Design review: a nanobody against an Asn/Gln amidotransferase domain-containing protein

The target is an Asn/Gln amidotransferase domain-containing protein from unclassified Candidatus Nanohaloarchaea, possibly a single domain of it.

Target sequence: MDDSQIAEIAIQNQSDLSSEELAVRQANQVEGLQVNDEGEVESFNGDKKEILSQLVEKYEEMMGNVATNLIAEEMKNRDVEASELPEKLSEKI

Starting nanobody: QVQLVESGGGLVQVGGSLRLSCVVSGSVFSLNLMGWYRQAPGKRREMVADIFLNGETDYAGSVKGRFTISRDNAKKTSYLQMNNVKPEDTGVYYCRLIDERLYWGQGTQVTVSS

The target's site combines helical residues, including Leu17, Glu21, Leu22, Glu61, Met62, Met63 and Val66, with the loop residues Ser18 and Ser19. Numbering is sequential along each chain. All structures and binding effects here are computed, and none is measured. Each variant is built on and compared with the baseline, the best design so far.

Variant 1. Applied to this binder, glycine in place of Asn32 with aspartate in place of Asn54 is predicted to be detrimental to binding. In the baseline, Asn32 of CDR1 hydrogen-bonds to the backbone of target Met63, while Asn54 of CDR2 bonds to the backbone of target Glu61 and Met62. The variant has no reliable pose. A negative charge beside target Glu61 may be unwelcome, but the two mutations cannot be separated.

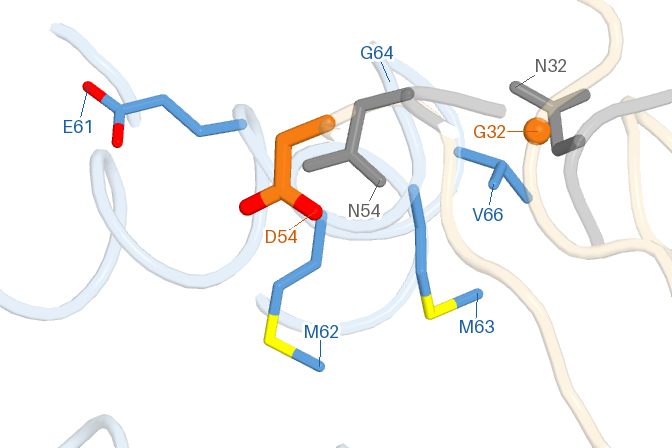
Gly32 and Asp54 near target Glu61, Met62, Met63 and Val66, with old side chains gray, new ones orange and target residues blue. Only one of the repeated predictions is pictured each time, with dashes for its possible hydrogen bonds; the text goes by what most predictions agree on, which may be fewer bonds.

Variant 2. Methionine in place of Phe52 with tryptophan in place of Glu56, both in CDR2, makes the modelled binder bind worse. Phe52 lies against target Ser18, Leu22, Met62 and Met63, and Glu56 forms a salt bridge with target Arg25. No dependable pose emerges, so either the lost ring or the bulky, uncharged tryptophan could be responsible.

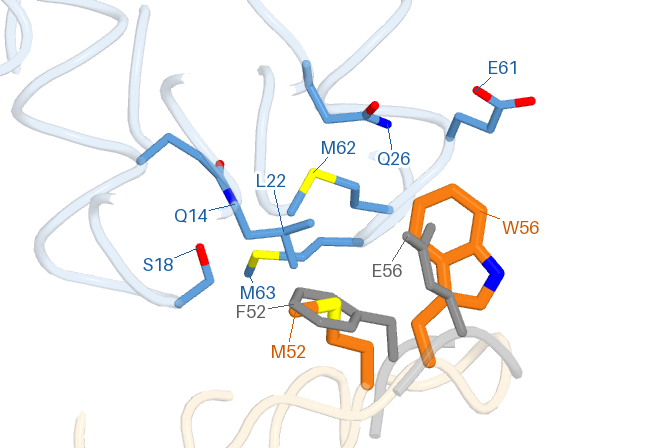
Met52 and Trp56 with target Ser18, Leu22, Gln26, Met62 and Met63.

Variant 3. Predicted affinity following asparagine in place of Asp50 and isoleucine in place of Leu53 increases. Asp50 only grazes target Ser18, and Asn50 grazes Leu17 as well. Ile53 keeps leucine's packing on target Met63, though not its backbone bond to Met62. Elsewhere, binder Met47 and Asp58 gain contacts with target Ser19, and Ile98 with target Val66. Shedding a charge may suit this acidic target, although neither mutation is tested alone. Both enter the baseline.

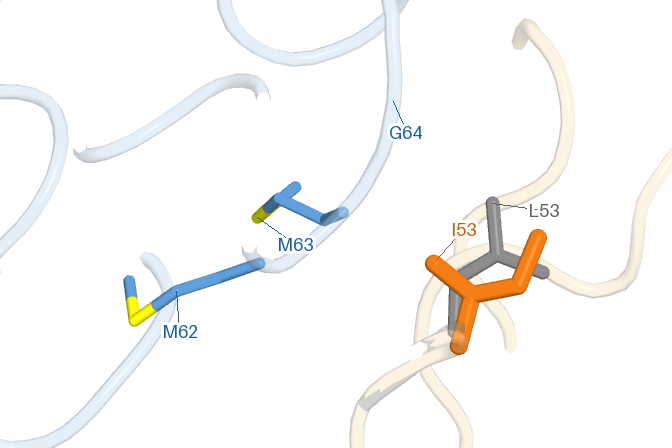
Isoleucine in place of Leu53, beside target Met62, Met63 and Gly64.

Variant 4. Computationally, the binder carrying aspartate in place of Asn32 and valine in place of Asp58 compares very unfavorably with the baseline. Asp58 of CDR2 hydrogen-bonds to both the side chain and backbone of target Ser19, which valine's side chain cannot do. Aspartate also lacks the amide that Asn32 can offer the backbone of target Met63. The complex cannot be placed with confidence, and the cause remains open.

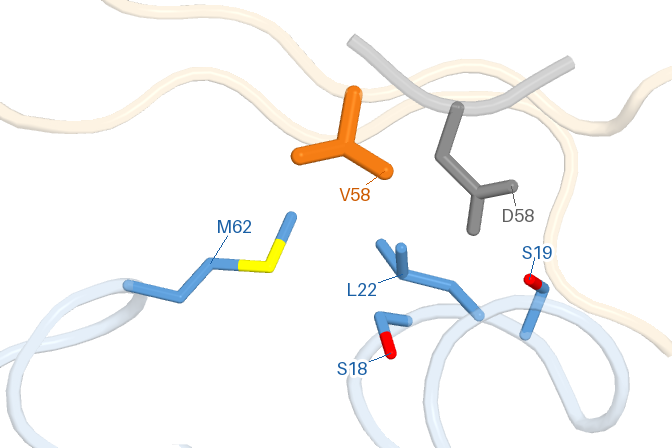
Valine in place of Asp58, near target Ser18, Ser19 and Leu22.

Variant 5. The bottom line on proline in place of Ile98 is poorer predicted binding. This CDR3 isoleucine rests on target Leu17, Met63 and Val66, whereas proline retains only Leu17. Binder Asn50 and Arg96 gain contacts with that leucine, apparently too little to offset the reduced hydrophobic coverage or a stiffer loop.

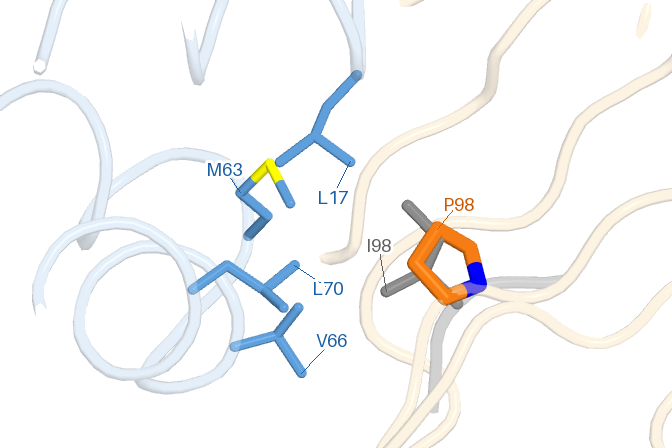
Proline in place of Ile98, with target Leu17, Met63, Val66 and Leu70.

Variant 6. Isoleucine in place of both Asn32 and Glu100 is predicted to be detrimental. Ile32 still packs on target Met63 and Val66 but gives up the hydrogen bond, and Ile100 in CDR3 merely brushes Val66, as glutamate does. Binder Ile53 and Asn54 lose their packing on target Met63 and Met62, respectively, suggesting that the pair unsettles CDR2.

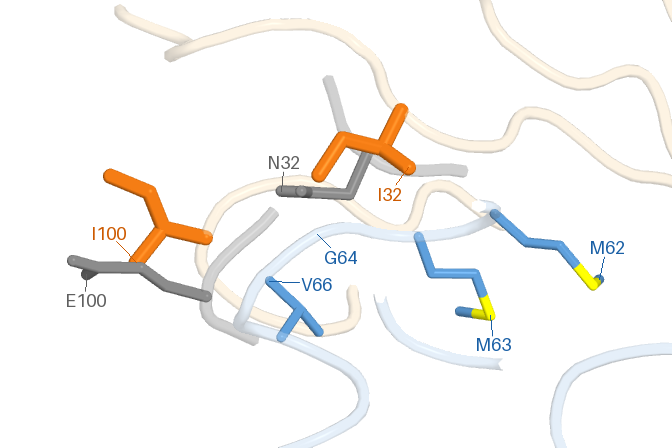
Ile32 and Ile100 with target Met62, Met63, Gly64 and Val66.

Variant 7. Asparagine in place of Asp99 makes the binder bind much better in the prediction. Asp99 of CDR3 has no consistent contact, and Asn99 only skims target Val66 and Leu70. The larger changes are indirect: binder Leu33 packs on target Leu17, Tyr37 bonds to that residue's backbone and Met47 reaches target Ser18, while Ile98 leaves target Val66. Removing a negative charge plausibly lets the binder settle closer to an acidic partner. The mutation is carried forward.

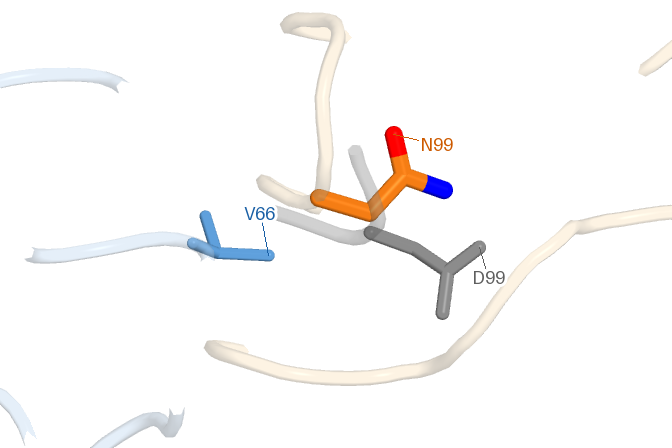
Asparagine in place of Asp99, near target Val66.

Variant 8. Expected affinity following leucine in place of Phe52 and glycine in place of Glu100 falls sharply. The pair removes the ring lying among target Leu22, Met62 and Met63, along with a hydrogen bond that Glu100 now makes to target Asn69. Glycine may also loosen CDR3, but there is no trustworthy pose to inspect.

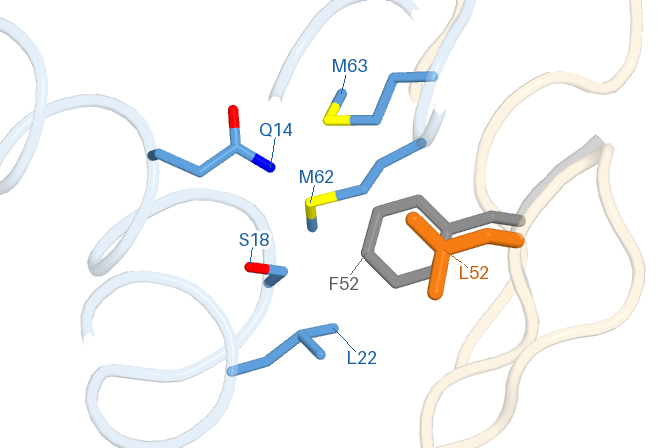
Leucine in place of Phe52, with target Ser18, Leu22, Met62 and Met63.

Variant 9. Computationally, the binder carrying arginine in place of Asp58 fares far worse than the baseline. Asp58 now hydrogen-bonds to target Ser18 and Ser19, including the Ser19 backbone, and lies against Leu22. The variant yields no credible pose. This loop probably needs a compact hydrogen-bond acceptor, and arginine is a long donor, so removing negative charge does not help everywhere.

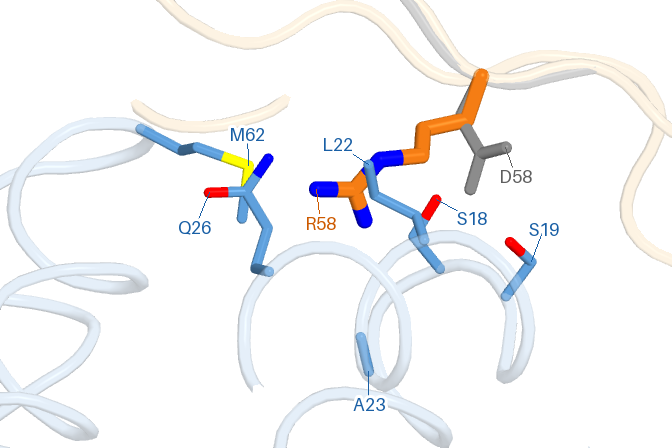
Arginine in place of Asp58, laid onto the baseline's pose near target Ser18, Ser19 and Leu22.

Variant 10. The bottom line on isoleucine in place of Asn32 with glutamate in place of Asp58 is much poorer predicted binding. Ile32 trades the backbone bond to target Met63 for packing. Glu58 keeps the bonds to target Ser19 but loses Ser18, and binder Leu33, Tyr37 and Met47 lose their contacts with target Leu17 and Ser18. The longer acid may push the binder off the loop, though Ile32 could share the blame.

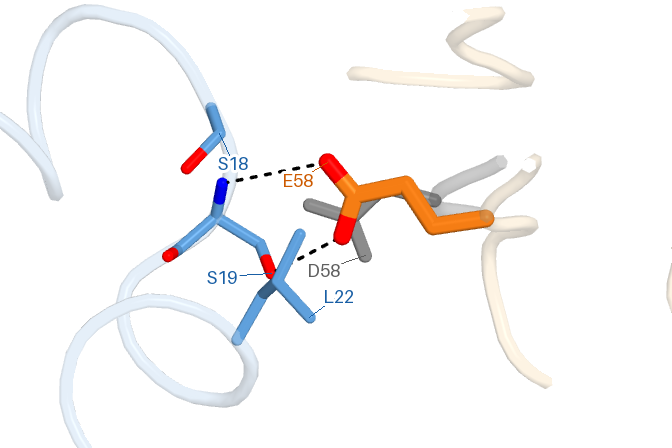
Glutamate in place of Asp58, beside target Ser18, Ser19 and Leu22.

Variant 11. Applied to this binder, valine in place of Glu56 with serine in place of Glu100 is predicted to be beneficial. Glu56 by now has only glancing contacts, even with target Arg25, whereas Val56 packs on target Leu22. Ser100 gives up the bond to target Asn69 and just brushes Val66, and binder Ile53 gains a backbone bond to target Met62. New hydrophobic packing and reduced negative charge may both contribute. The pair joins the baseline.

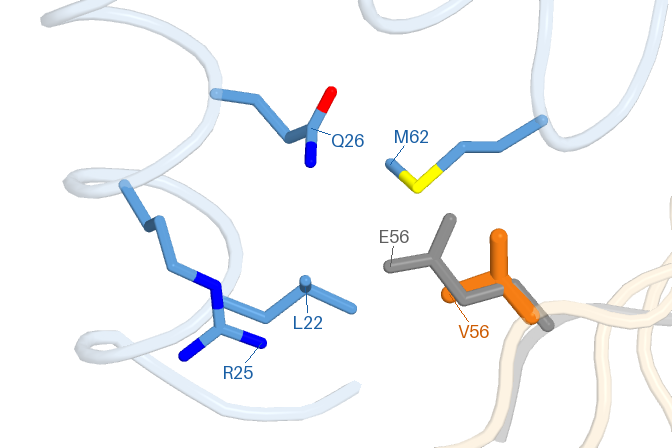
Valine in place of Glu56, with target Leu22, Arg25, Gln26 and Met62.

Variant 12. Leucine in place of Phe52, this time alone, makes the modelled binder bind much worse. Leucine still reaches target Leu22, Met62 and Met63 but not Ser18, which binder Met47 and Asn50 also lose. The broad ring seems to span the helices and the loop in a way that smaller or more flexible hydrophobic side chains cannot.

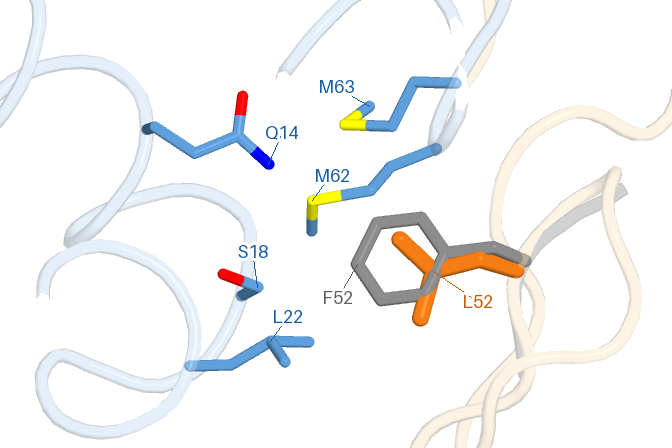
Leucine in place of Phe52, among target Gln14, Ser18, Leu22, Met62 and Met63.

Variant 13. Predicted affinity following glutamate in place of Arg96 decreases steeply. Arg96 of CDR3 hydrogen-bonds to the backbone of target Leu17, while glutamate makes no lasting contact. Binder Asp58 gains packing on target Ser19, but Leu33, Met47 and Asn50 lose contacts with target Leu17 and Ser18. The likely cost is a lost donor, compounded by a negative charge near target Asp16.

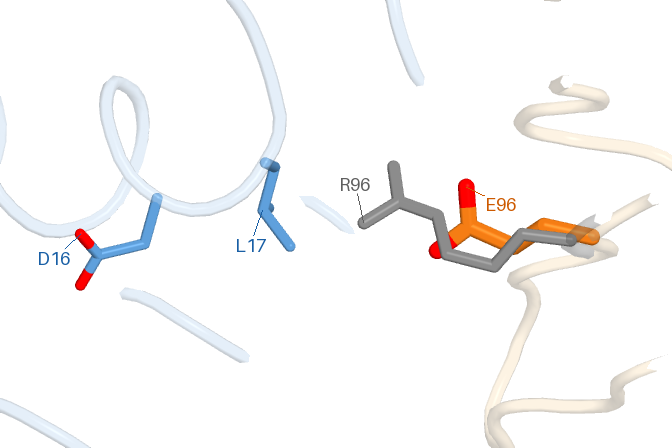
Glutamate in place of Arg96, near target Asp16 and Leu17.

Variant 14. Computationally, the binder carrying phenylalanine in place of Leu33 and asparagine in place of Asp58 compares very poorly with the baseline. Leu33 of CDR1 sits against target Leu17 and Met63, where a ring may be too large. Asparagine matches aspartate's size but is a weaker acceptor for the target's serines. With no convincing pose, either explanation remains possible.

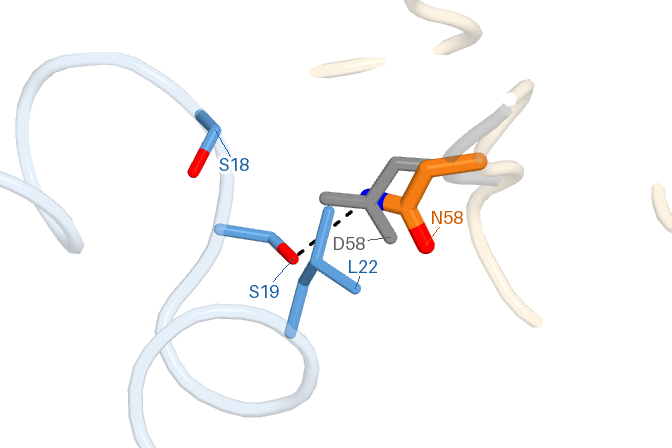
Asparagine in place of Asp58, near target Ser18, Ser19 and Leu22.

Variant 15. The bottom line on leucine in place of Ile98 is weaker predicted binding. Ile98 now touches target Leu17, Met63 and Leu70 only lightly. Leucine packs on Leu17, while binder Asn50 loses its packing on target Ser18. These contacts do not clearly explain the result, though isoleucine's branching may help shape CDR3.

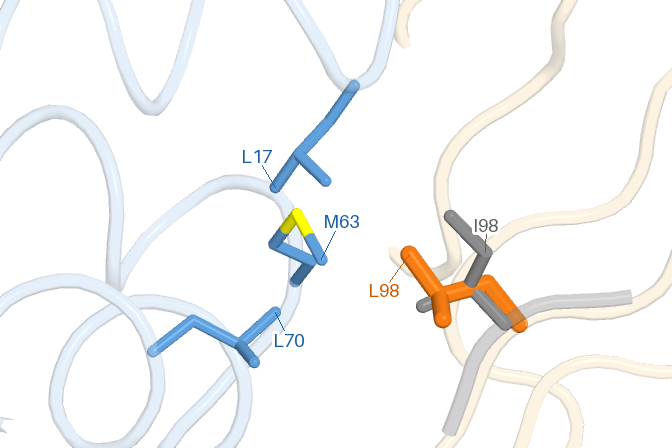
Leucine in place of Ile98, with target Leu17, Met63 and Leu70.

Variant 16. Applied to this binder, proline in place of Asn32 is predicted to be about neutral. Proline loses the backbone bond to target Met63 but packs on both Met63 and Val66, while binder Met47 loses contact with target Ser19. The hydrogen bond therefore appears replaceable, and its loss alone is unlikely to explain the earlier results at this position. The baseline keeps Asn32.

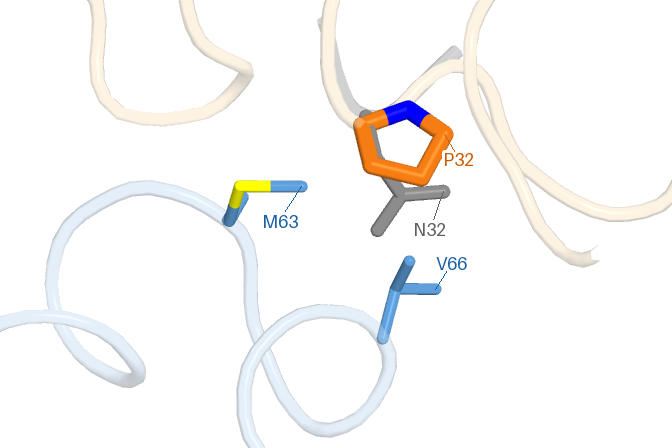
Proline in place of Asn32, beside target Met63 and Val66.

The best design is variant 11, which carries Asn50, Ile53, Val56, Asn99 and Ser100. It is predicted to bind far better than the starting nanobody, with a confidently modelled interface.

Final sequence: QVQLVESGGGLVQVGGSLRLSCVVSGSVFSLNLMGWYRQAPGKRREMVANIFINGVTDYAGSVKGRFTISRDNAKKTSYLQMNNVKPEDTGVYYCRLINSRLYWGQGTQVTVSS

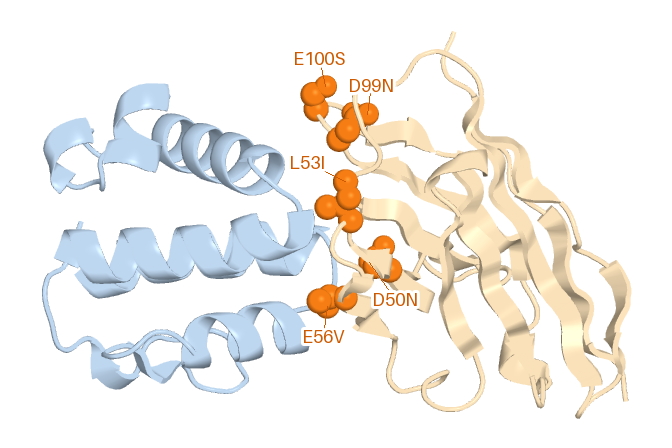
The final complex, with the target pale blue, the binder pale orange and side chains that differ from the start as orange spheres.

The predictions favor a binder that covers the target's hydrophobic helical residues while hydrogen-bonding around its serine loop. The clearest preferences are an aromatic ring at binder position 52, spanning target Ser18 to Met63, a short acid at 58 for target Ser18 and Ser19, and arginine at 96 for the backbone of target Leu17. Around these, binder Leu33, Ile53 and Val56 supply aliphatic packing, Asn50 bonds to target Ser18, and Asn54 to the backbone of target Glu61 and Met62. In the binder's framework, Met47 rests on the serines and Lys64 forms a salt bridge with target Glu21. Position 98 does best with isoleucine, and 32 accepts asparagine or proline.

The predictions also favor neutral residues over acids at binder position 99 and, on evidence from paired mutations only, at 50, 56 and 100. They argue against shrinking Phe52, reversing the charge of Arg96 or replacing Asp58, where every substitution tried belongs to a much poorer variant, although only arginine is tested alone.